# Designing a minibinder against the 18 kDa Sin3-associated polypeptide

The target is the 18 kDa Sin3-associated polypeptide from Euphyllophyta.

Target sequence: MSDGGKRQGGRALPPPPRGPPPPPPSRPRLEPVDREKTCPLLLRVFTKIGGHHSMEDFAVRGKEPKDEVQIYTWKDATLRELTDLVKEVAPAARRRNAKLSFAFVFPDKNGRFKVQEVGKTLSYGNGRLDDGKALAELGFEIGDYLDVAIV

Starting binder: ESFIKQQLKEFAEQARKTEVNADFMSVFIDWFERSSKKNLKDDPKEAKKAEKYVKLLKKEKKTFKRNSVLELLLKLLQ

Predicted starting complex, target first:
Amino acid sequence: MSDGGKRQGGRALPPPPRGPPPPPPSRPRLEPVDREKTCPLLLRVFTKIGGHHSMEDFAVRGKEPKDEVQIYTWKDATLRELTDLVKEVAPAARRRNAKLSFAFVFPDKNGRFKVQEVGKTLSYGNGRLDDGKALAELGFEIGDYLDVAIV
Amino acid sequence: ESFIKQQLKEFAEQARKTEVNADFMSVFIDWFERSSKKNLKDDPKEAKKAEKYVKLLKKEKKTFKRNSVLELLLKLLQ
């Protein structure tokens, strides 16, 4: 059985609300994705120094924060891999003592966007904190944004 | 389900659920072309089909309109 996830309709206006959280996985770990056989996904990433963006920053489609970057990756990408990609485009994330907090941004059942923290890494980590946690393992769904607080 | 249909389904879902743009469509097309050459090398009929679809997708990207891309994908998935 493929791990395609339960993908919903498009993100046109207004965006569809996210369904209820998935049950905890019954498996202990995510199987790696064959990246030569699996379509890459688009990840819209927003960064902010000092803390996460608020849900109000995402309330109006098309008025999202300006410091967006687009990353192409796969659902087995870990927070360590994402940290390294963010460091390529965000100088604040390259600071020796920088910490990154990751949050998924998605609409709730009422259509209001939520910013839900899912993990943390160190800019210069060695498998510490949530480095090994993959997007799919953390509950990423197609259409979610990624908000990264650099502290 | 065929490799081609599986990959077009995945891209169509992203096009419906995100604000995909011509840049992402280019990324998909380049990836799809490489992946098809590797995964369909033993299936000449499907390999030619993938080449045809790459050309159709490249043409549609030139004027990129999200709804037109979705319509093309639906036709190719039938």
């Amino acid at each position: 059985m493929s791990d395609g996830g339960k993908r919903q309709g498009g993100r046109a206006l207004p965006p569809p609300p996210r369904g209820p959280p998935p049950p905890p996985p019954s498996r202990p770990r995510l199987e790696p994705v064959d990246r030569e056989k699996t379509c890459p996904l688009l990840l819209r990433v927003f960064t902010k120094i000092g803390g996460h963006h608020s849900m109000e920053d995402f309330a109006v489609r098309g008025k999202e924060p300006k410091d967006e970057v687009q990353i192409y990756t796969w659902k087995d990408a870990t927070l360590r891999e994402l940290t390294d990609l963010v460091k390529e485009v965000a100088p604040a994330a390259r600071r020796r003592n920088a910490k990154l907090s990751f949050a998924f941004v998605f609409p709730d059942k009422n259509g209001r966007f939520k910013v839900q923290e899912v993990g943390k890494t160190l800019s210069y980590g060695n498998g510490r904190l949530d480095d090994g946690k993959a997007l799919a393992e953390l509950g990423f769904e197609i259409g979610d944004y990624l908000d990264v607080a650099i502290v | 389900e065929s490799f081609i249909k599986q990959q077009l389904k995945e891209f169509a879902e992203q096009a419906r659920k995100t604000e995909v743009n011509a840049d992402f469509m280019s990324v998909f097309i380049d990836w799809f072309e490489r992946s098809s050459k590797k995964n369909l090398k033993d299936d000449p009929k499907e390999a030619k089909k993938a080449e045809k679809y790459v050309k159709l997708l490249k043409k549609e990207k030139k004027t990129f309109k999200r709804n037109s891309v979705l319509e093309l994908l639906l036709k190719l998935l039938q």

All structures and binding changes here are computational predictions, not laboratory measurements.

## Round 1

Problem: What does Q7A, in the binder's first helix, do to binding?

Solution: The mutant is predicted to bind far more tightly and becomes the baseline. Gln7 hydrogen-bonds to the backbone of target Lys37 and Cys39, whereas alanine only grazes Cys39. The binder shifts, however: its Phe3 meets target Lys37, its Glu10 bonds to the Cys39 backbone, and its Phe24 reaches target Pro40. The small side chain probably allows a better overall fit.

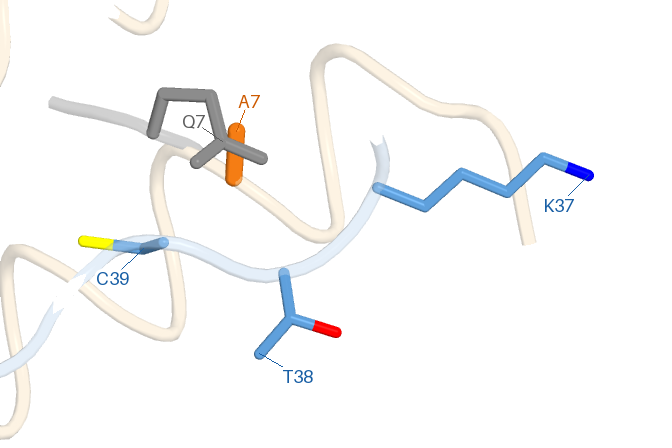
Q7A beside target Lys37, Thr38 and Cys39, with the old side chain gray, the new one orange and target residues blue. These views use one predicted model apiece and draw its polar contacts as dashes; the text counts only contacts that most of the models share.

## Round 2

Problem: How does the binder respond to K38H in helix 2?

Solution: The mutation is predicted to be tolerated, without displacing the baseline. Histidine rests against target Glu36 where lysine forms a salt bridge, so that charge pair appears dispensable.

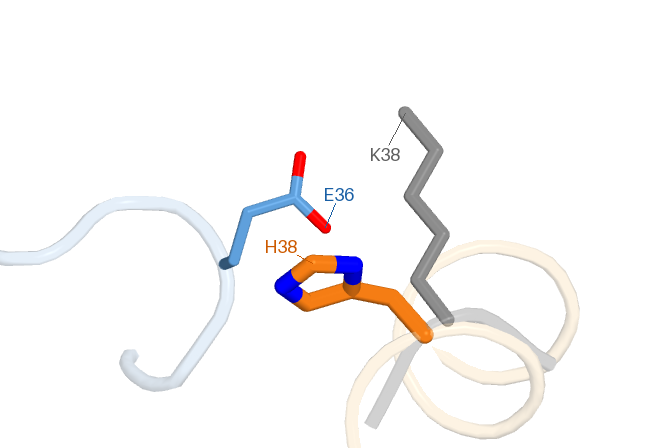
K38H beside target Glu36.

## Round 3

Problem: What follows from combining S35K in helix 2 with R66H in helix 4?

Solution: Predicted binding is worse, and the baseline stays. Binder Ser35 hydrogen-bonds to target Glu36, including its backbone. Lysine offers a salt bridge instead, and binder Trp31 loses its bond to the target's Arg35 backbone. R66H removes only a glancing contact with target Leu13. A short polar residue may suit position 35 better, though neither mutation is tested alone.

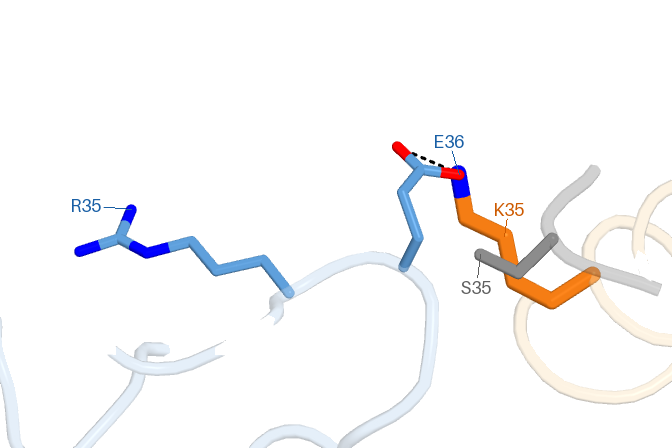
S35K beside target Arg35 and Glu36.

## Round 4

Problem: How do T18E, in the loop after helix 1, and N39S, in helix 2, fare together?

Solution: This variant is expected to be a much weaker binder and is dropped. Binder position 18 trades a faint contact with target Gly143 for a salt bridge to Arg61. Meanwhile, binder Asn39 bonds to the target's Glu36 backbone and lies against Lys37, both of which serine hardly reaches. Its shorter reach may contribute to the loss.

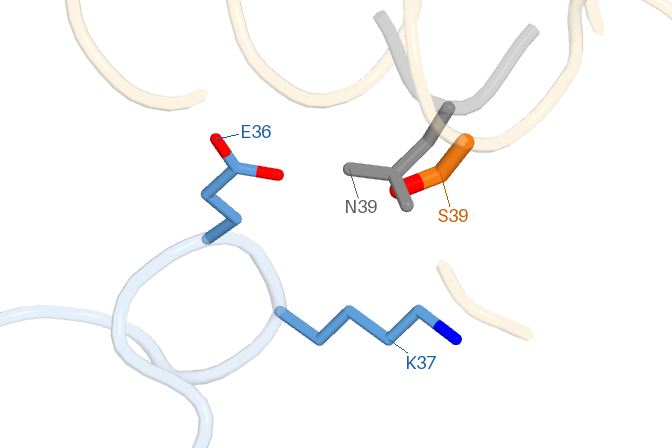
N39S beside target Glu36 and Lys37.

## Round 5

Problem: What is the effect of Q6K in helix 1 with L70I in helix 4?

Solution: The pair is predicted to be advantageous, and both mutations enter the baseline. Binder Gln6 only brushes target Lys37, while the longer lysine hydrogen-bonds to that residue's backbone and to Thr38. Binder position 70 makes no lasting contact in either form. Lysine is thus the likelier contributor, although it is not isolated.

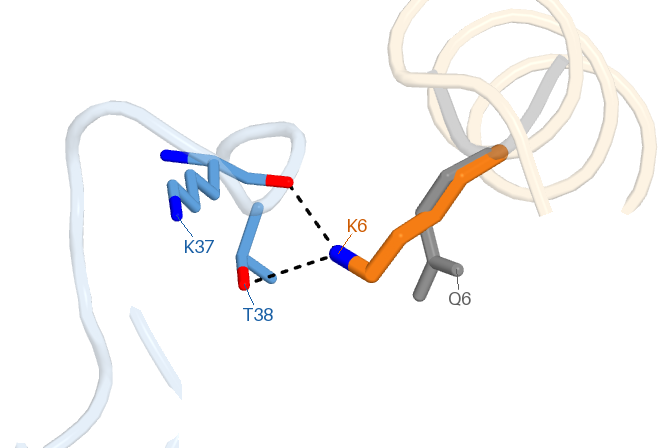
Q6K beside target Lys37 and Thr38.

## Round 6

Problem: Helix 2 receives two aromatic swaps, F24Y and W31F. What happens?

Solution: The design is predicted to bind more weakly, so neither is kept. Binder Tyr24 retains most of phenylalanine's packing and bonds to the target's Pro40 backbone. Binder Phe31 still covers target Lys37 through Pro40, but lacks the ring NH with which tryptophan can bond to the Arg35 backbone. Binder Phe3 and Lys6 also lose their contacts, suggesting a wider loosening.

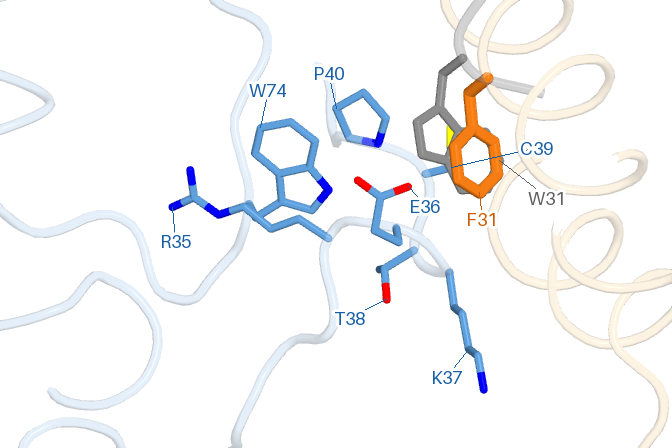
W31F beside target Arg35 through Pro40 and Trp74.

## Round 7

Problem: How does binding change with T18P in the loop and S35A in helix 2?

Solution: The combination is predicted to be harmful and is set aside. Binder Thr18 leans on target Leu42, whereas proline only skims Arg61, and neighboring binder Glu19 loses its salt bridge to target Arg44. Alanine at 35 has no hydroxyl, and the hydrogen bonds to target Glu36 disappear. Either a constrained loop or those missing bonds could be responsible.

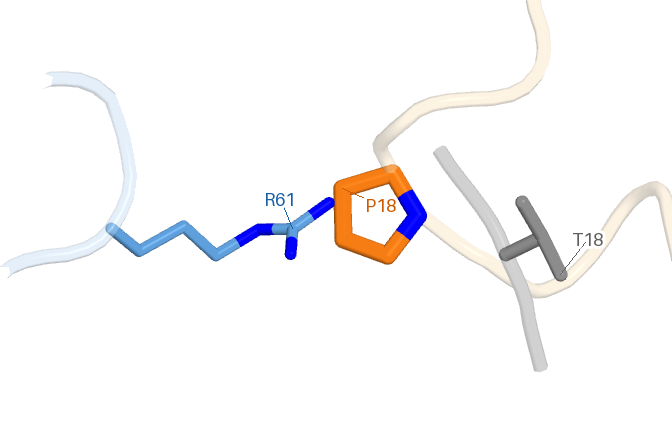
T18P near target Arg61, with the old binder laid onto the new pose.

## Round 8

Problem: What comes of E13H in helix 1 plus E19A in the loop?

Solution: Binding is predicted to be worse, leaving the baseline unchanged. Binder residue 13 contacts target Ile142 either way. Binder Glu19, though close to the target's like-charged Glu64, forms salt bridges with Arg44 and Arg61 and a hydrogen bond with Tyr145. Alanine gives these up, but a paired change cannot establish that this causes the decline.

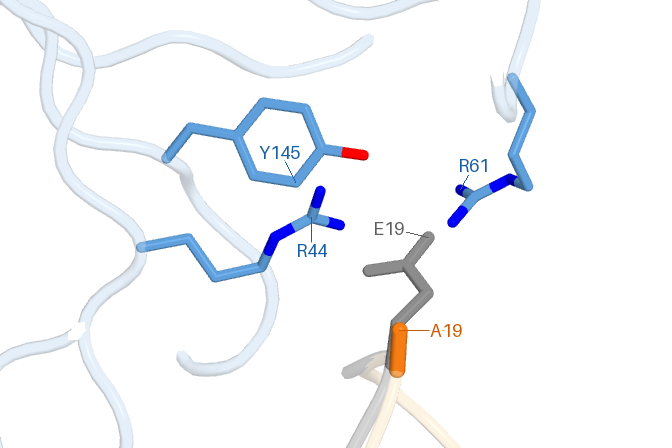
E19A beside target Arg44, Arg61 and Tyr145.

## Round 9

Problem: What if K6Q and A7Q restore both starting glutamines in helix 1?

Solution: The reversal is predicted to be severely damaging, so the baseline stands. Binder Gln7 regains its backbone bonds to target Lys37 and Cys39, but position 6 lets go of the target and binder Glu10 stops nestling against Cys39. As in round 1, glutamine's own bonds seem to come at its neighbors' expense.

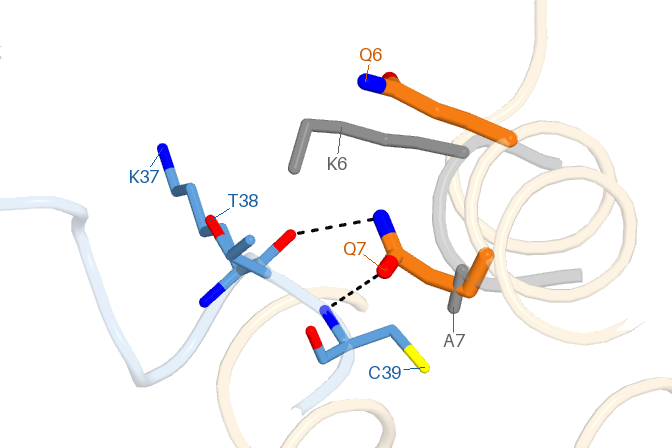
A7Q and K6Q beside target Lys37, Thr38 and Cys39.

## Round 10

Problem: What does the single mutation E10I do in helix 1?

Solution: The mutant is predicted to bind far worse and is discarded. Binder Glu10 lies along target Thr38 and Cys39 and bonds to the Cys39 backbone. Isoleucine still touches Cys39, but its side chain cannot hydrogen-bond, and binder Lys6 loses its bonds too. Glutamate probably helps position this stretch of helix.

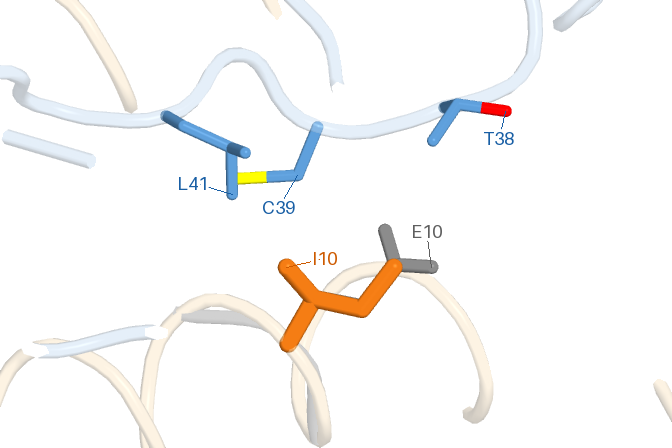
E10I near target Thr38, Cys39 and Leu41, with the old binder laid onto the new pose.

## Round 11

Problem: How does E71A in helix 4 affect the design?

Solution: It is predicted to be harmless but no improvement, so the baseline keeps glutamate. Neither side chain engages the target consistently, which fits the lack of effect.

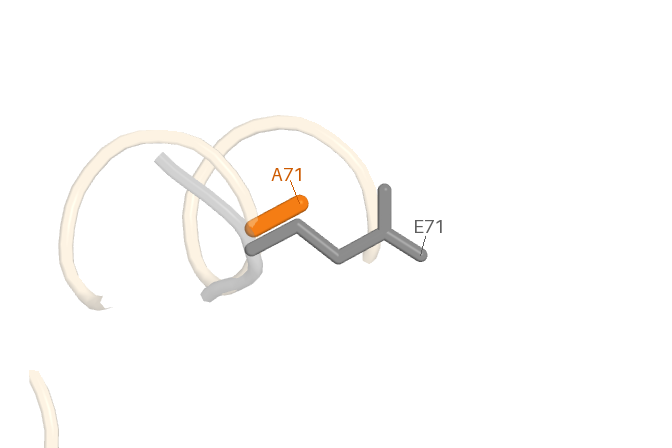
E71A, with no target residue close enough to draw.

## Round 12

Problem: What results when F28L accompanies K38H in helix 2?

Solution: A much weaker binder is expected, and the pair is not adopted. Binder Phe28 presses against target Cys39, while leucine only grazes Cys39 and Pro40. Binder Phe3 and Lys6 lose their contacts as well. Residue 38 scarcely meets target Glu36 in either form, and K38H was tolerated on an earlier baseline, so the missing ring is the likelier cause.

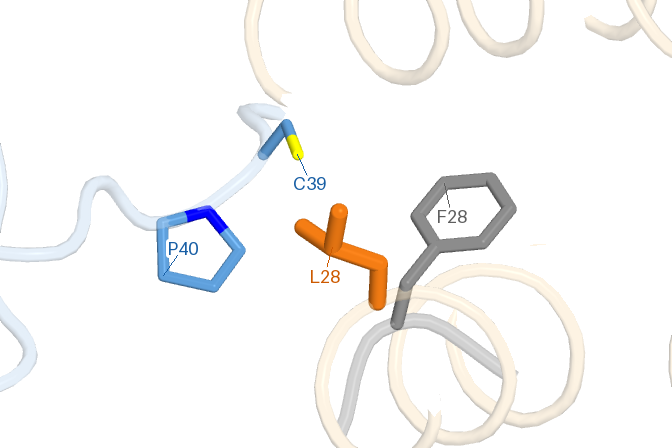
F28L near target Cys39 and Pro40, with the old binder laid onto the new pose.

## Round 13

Problem: Helix 1 takes two leucines, F3L and Q14L. What is the result?

Solution: The design is predicted to bind much more weakly, and the baseline is retained. Binder Leu3 still meets target Lys37, and binder Leu14 keeps contact with target Leu41 and Ile142. Gone are glutamine's hydrogen bonds to the target backbone at Pro40 and Leu42. Exposed backbone benefits from polar partners, so Q14L is a plausible, though unisolated, cause.

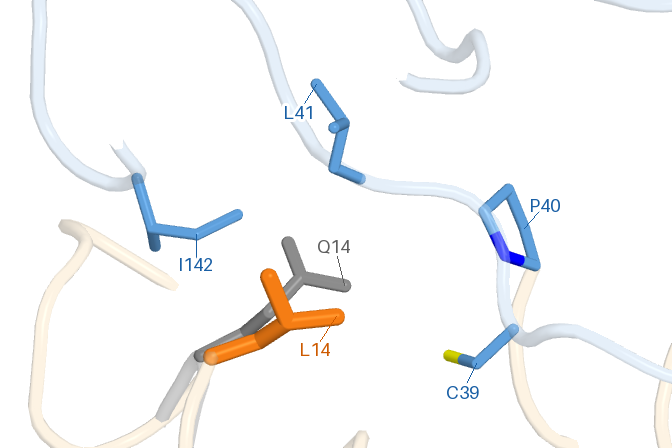
Q14L near target Cys39, Pro40, Leu41 and Ile142, with the old binder laid onto the new pose.

## Round 14

Problem: How do K17L in helix 1 and V20A in the loop act together?

Solution: They are predicted to be damaging, and neither carries forward. Leucine preserves lysine's contact with target Ile142, and alanine loses only a light touch on target Leu42. Elsewhere, binder Glu13, Asn21 and Phe24 part from target Ile142, Gln70 and Pro40, respectively. The mutated residues' own contacts do not explain the result.

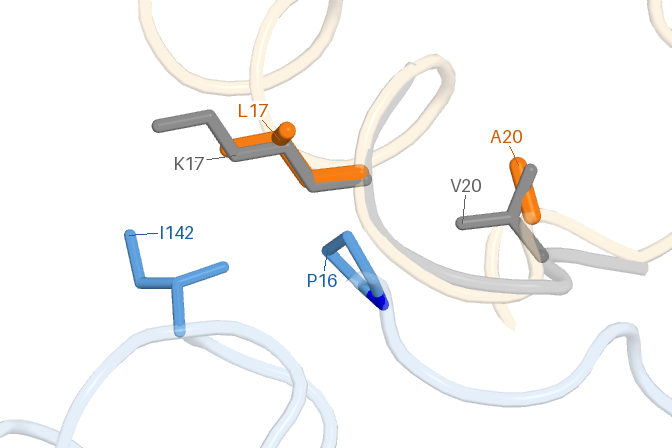
K17L and V20A near target Pro16 and Ile142, with the old binder laid onto the new pose.

## Round 15

Problem: What happens with E19G alone in the loop?

Solution: The mutation is predicted to be tolerated, and the baseline remains. Glutamate's links to target Arg44, Arg61 and Tyr145 vanish, along with its proximity to Glu64. However, binder Thr18 now meets target Arg44 and bonds to the Gly143 backbone, while binder Asp23 bonds to target Tyr72. Glycine's flexibility may permit this compensation. Lost salt bridges alone therefore need not explain round 8.

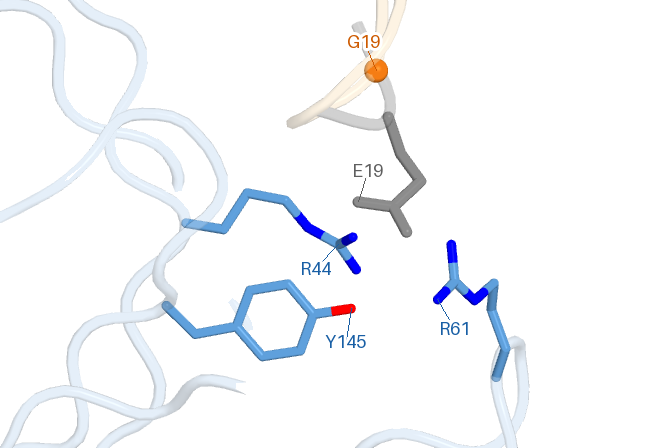
E19G beside target Arg44, Arg61 and Tyr145.

## Round 16

Problem: What is the consequence of F24H in helix 2?

Solution: The variant is predicted to bind worse, so phenylalanine stays. Binder Phe24 spans target Pro40, Leu41, Leu42 and Tyr72, while histidine reaches only Leu42 and Tyr72. A smaller, more polar ring seems less suited to this hydrophobic patch.

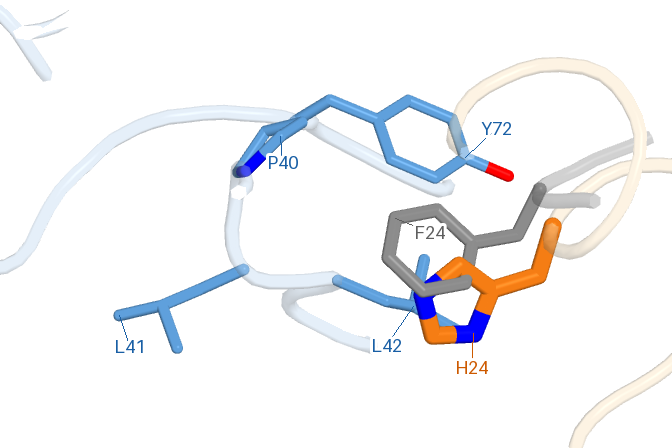
F24H beside target Pro40, Leu41, Leu42 and Tyr72.

## Round 17

Problem: How does the binder fare with F3E in helix 1?

Solution: The mutation is predicted to be very harmful and is not kept. Glutamate forms a salt bridge with target Lys37 in place of phenylalanine's packing, and binder Lys6 loses its bond to target Thr38. The hydrocarbon stem of Lys37 may offer more here than its charge does.

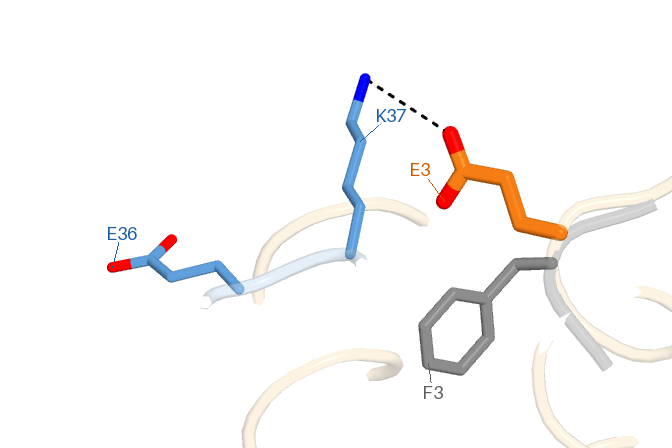
F3E beside target Glu36 and Lys37.

## Round 18

Problem: What do A7L in helix 1 and F24V in helix 2 produce?

Solution: Far weaker binding is predicted, and the baseline holds. Binder Leu7 reaches target Thr38, which loses its bond from binder Lys6. Binder Val24 keeps only target Leu42 from phenylalanine's patch. Added bulk at 7 and reduced coverage at 24 may both contribute.

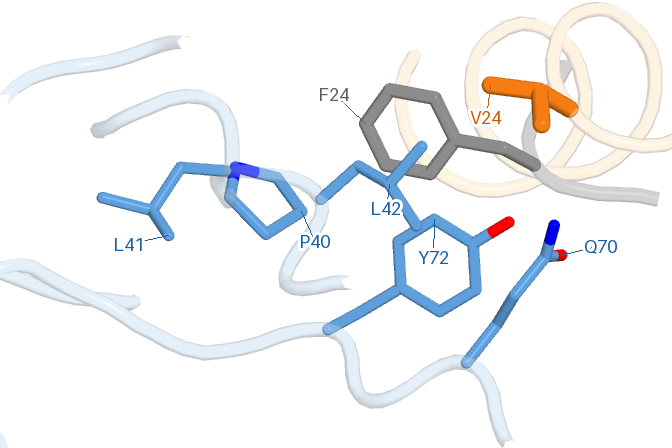
F24V beside target Pro40, Leu41, Leu42, Gln70 and Tyr72.

## The final design

The best design carries Q6K, Q7A and L70I. It is predicted to bind far better than the start, with a confidently modelled interface.

Final binder: ESFIKKALKEFAEQARKTEVNADFMSVFIDWFERSSKKNLKDDPKEAKKAEKYVKLLKKEKKTFKRNSVIELLLKLLQ

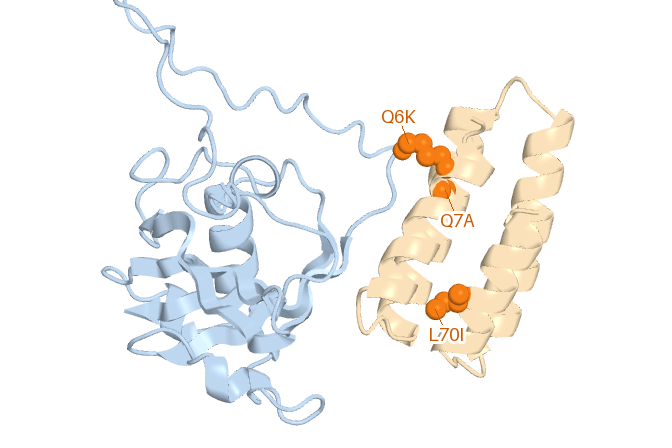
The final complex, with the target pale blue, the binder pale orange and side chains that differ from the start as orange spheres.

## What this target wants

The predictions favor polar partners for the target backbone from Arg35 to Leu42, supplied by binder Lys6, Glu10, Gln14, Trp31, Ser35 and Asn39. Glu10 has the clearest support, since the others change only in pairs. A small residue at binder position 7 appears to let the helix settle.

They also favor broad hydrophobic side chains: binder Phe3 against target Lys37, binder Phe24 across target Pro40, Leu41, Leu42 and Tyr72, and probably binder Phe28 against target Cys39. Binder positions 19, 38 and 71 each tolerate a substitution.

The models argue against enlarging residue 7, shrinking the aromatic residues, or replacing backbone-bonding side chains with nonpolar ones. Trading a close fit for a salt bridge is also disfavored, as no variant that introduces one is predicted to bind better.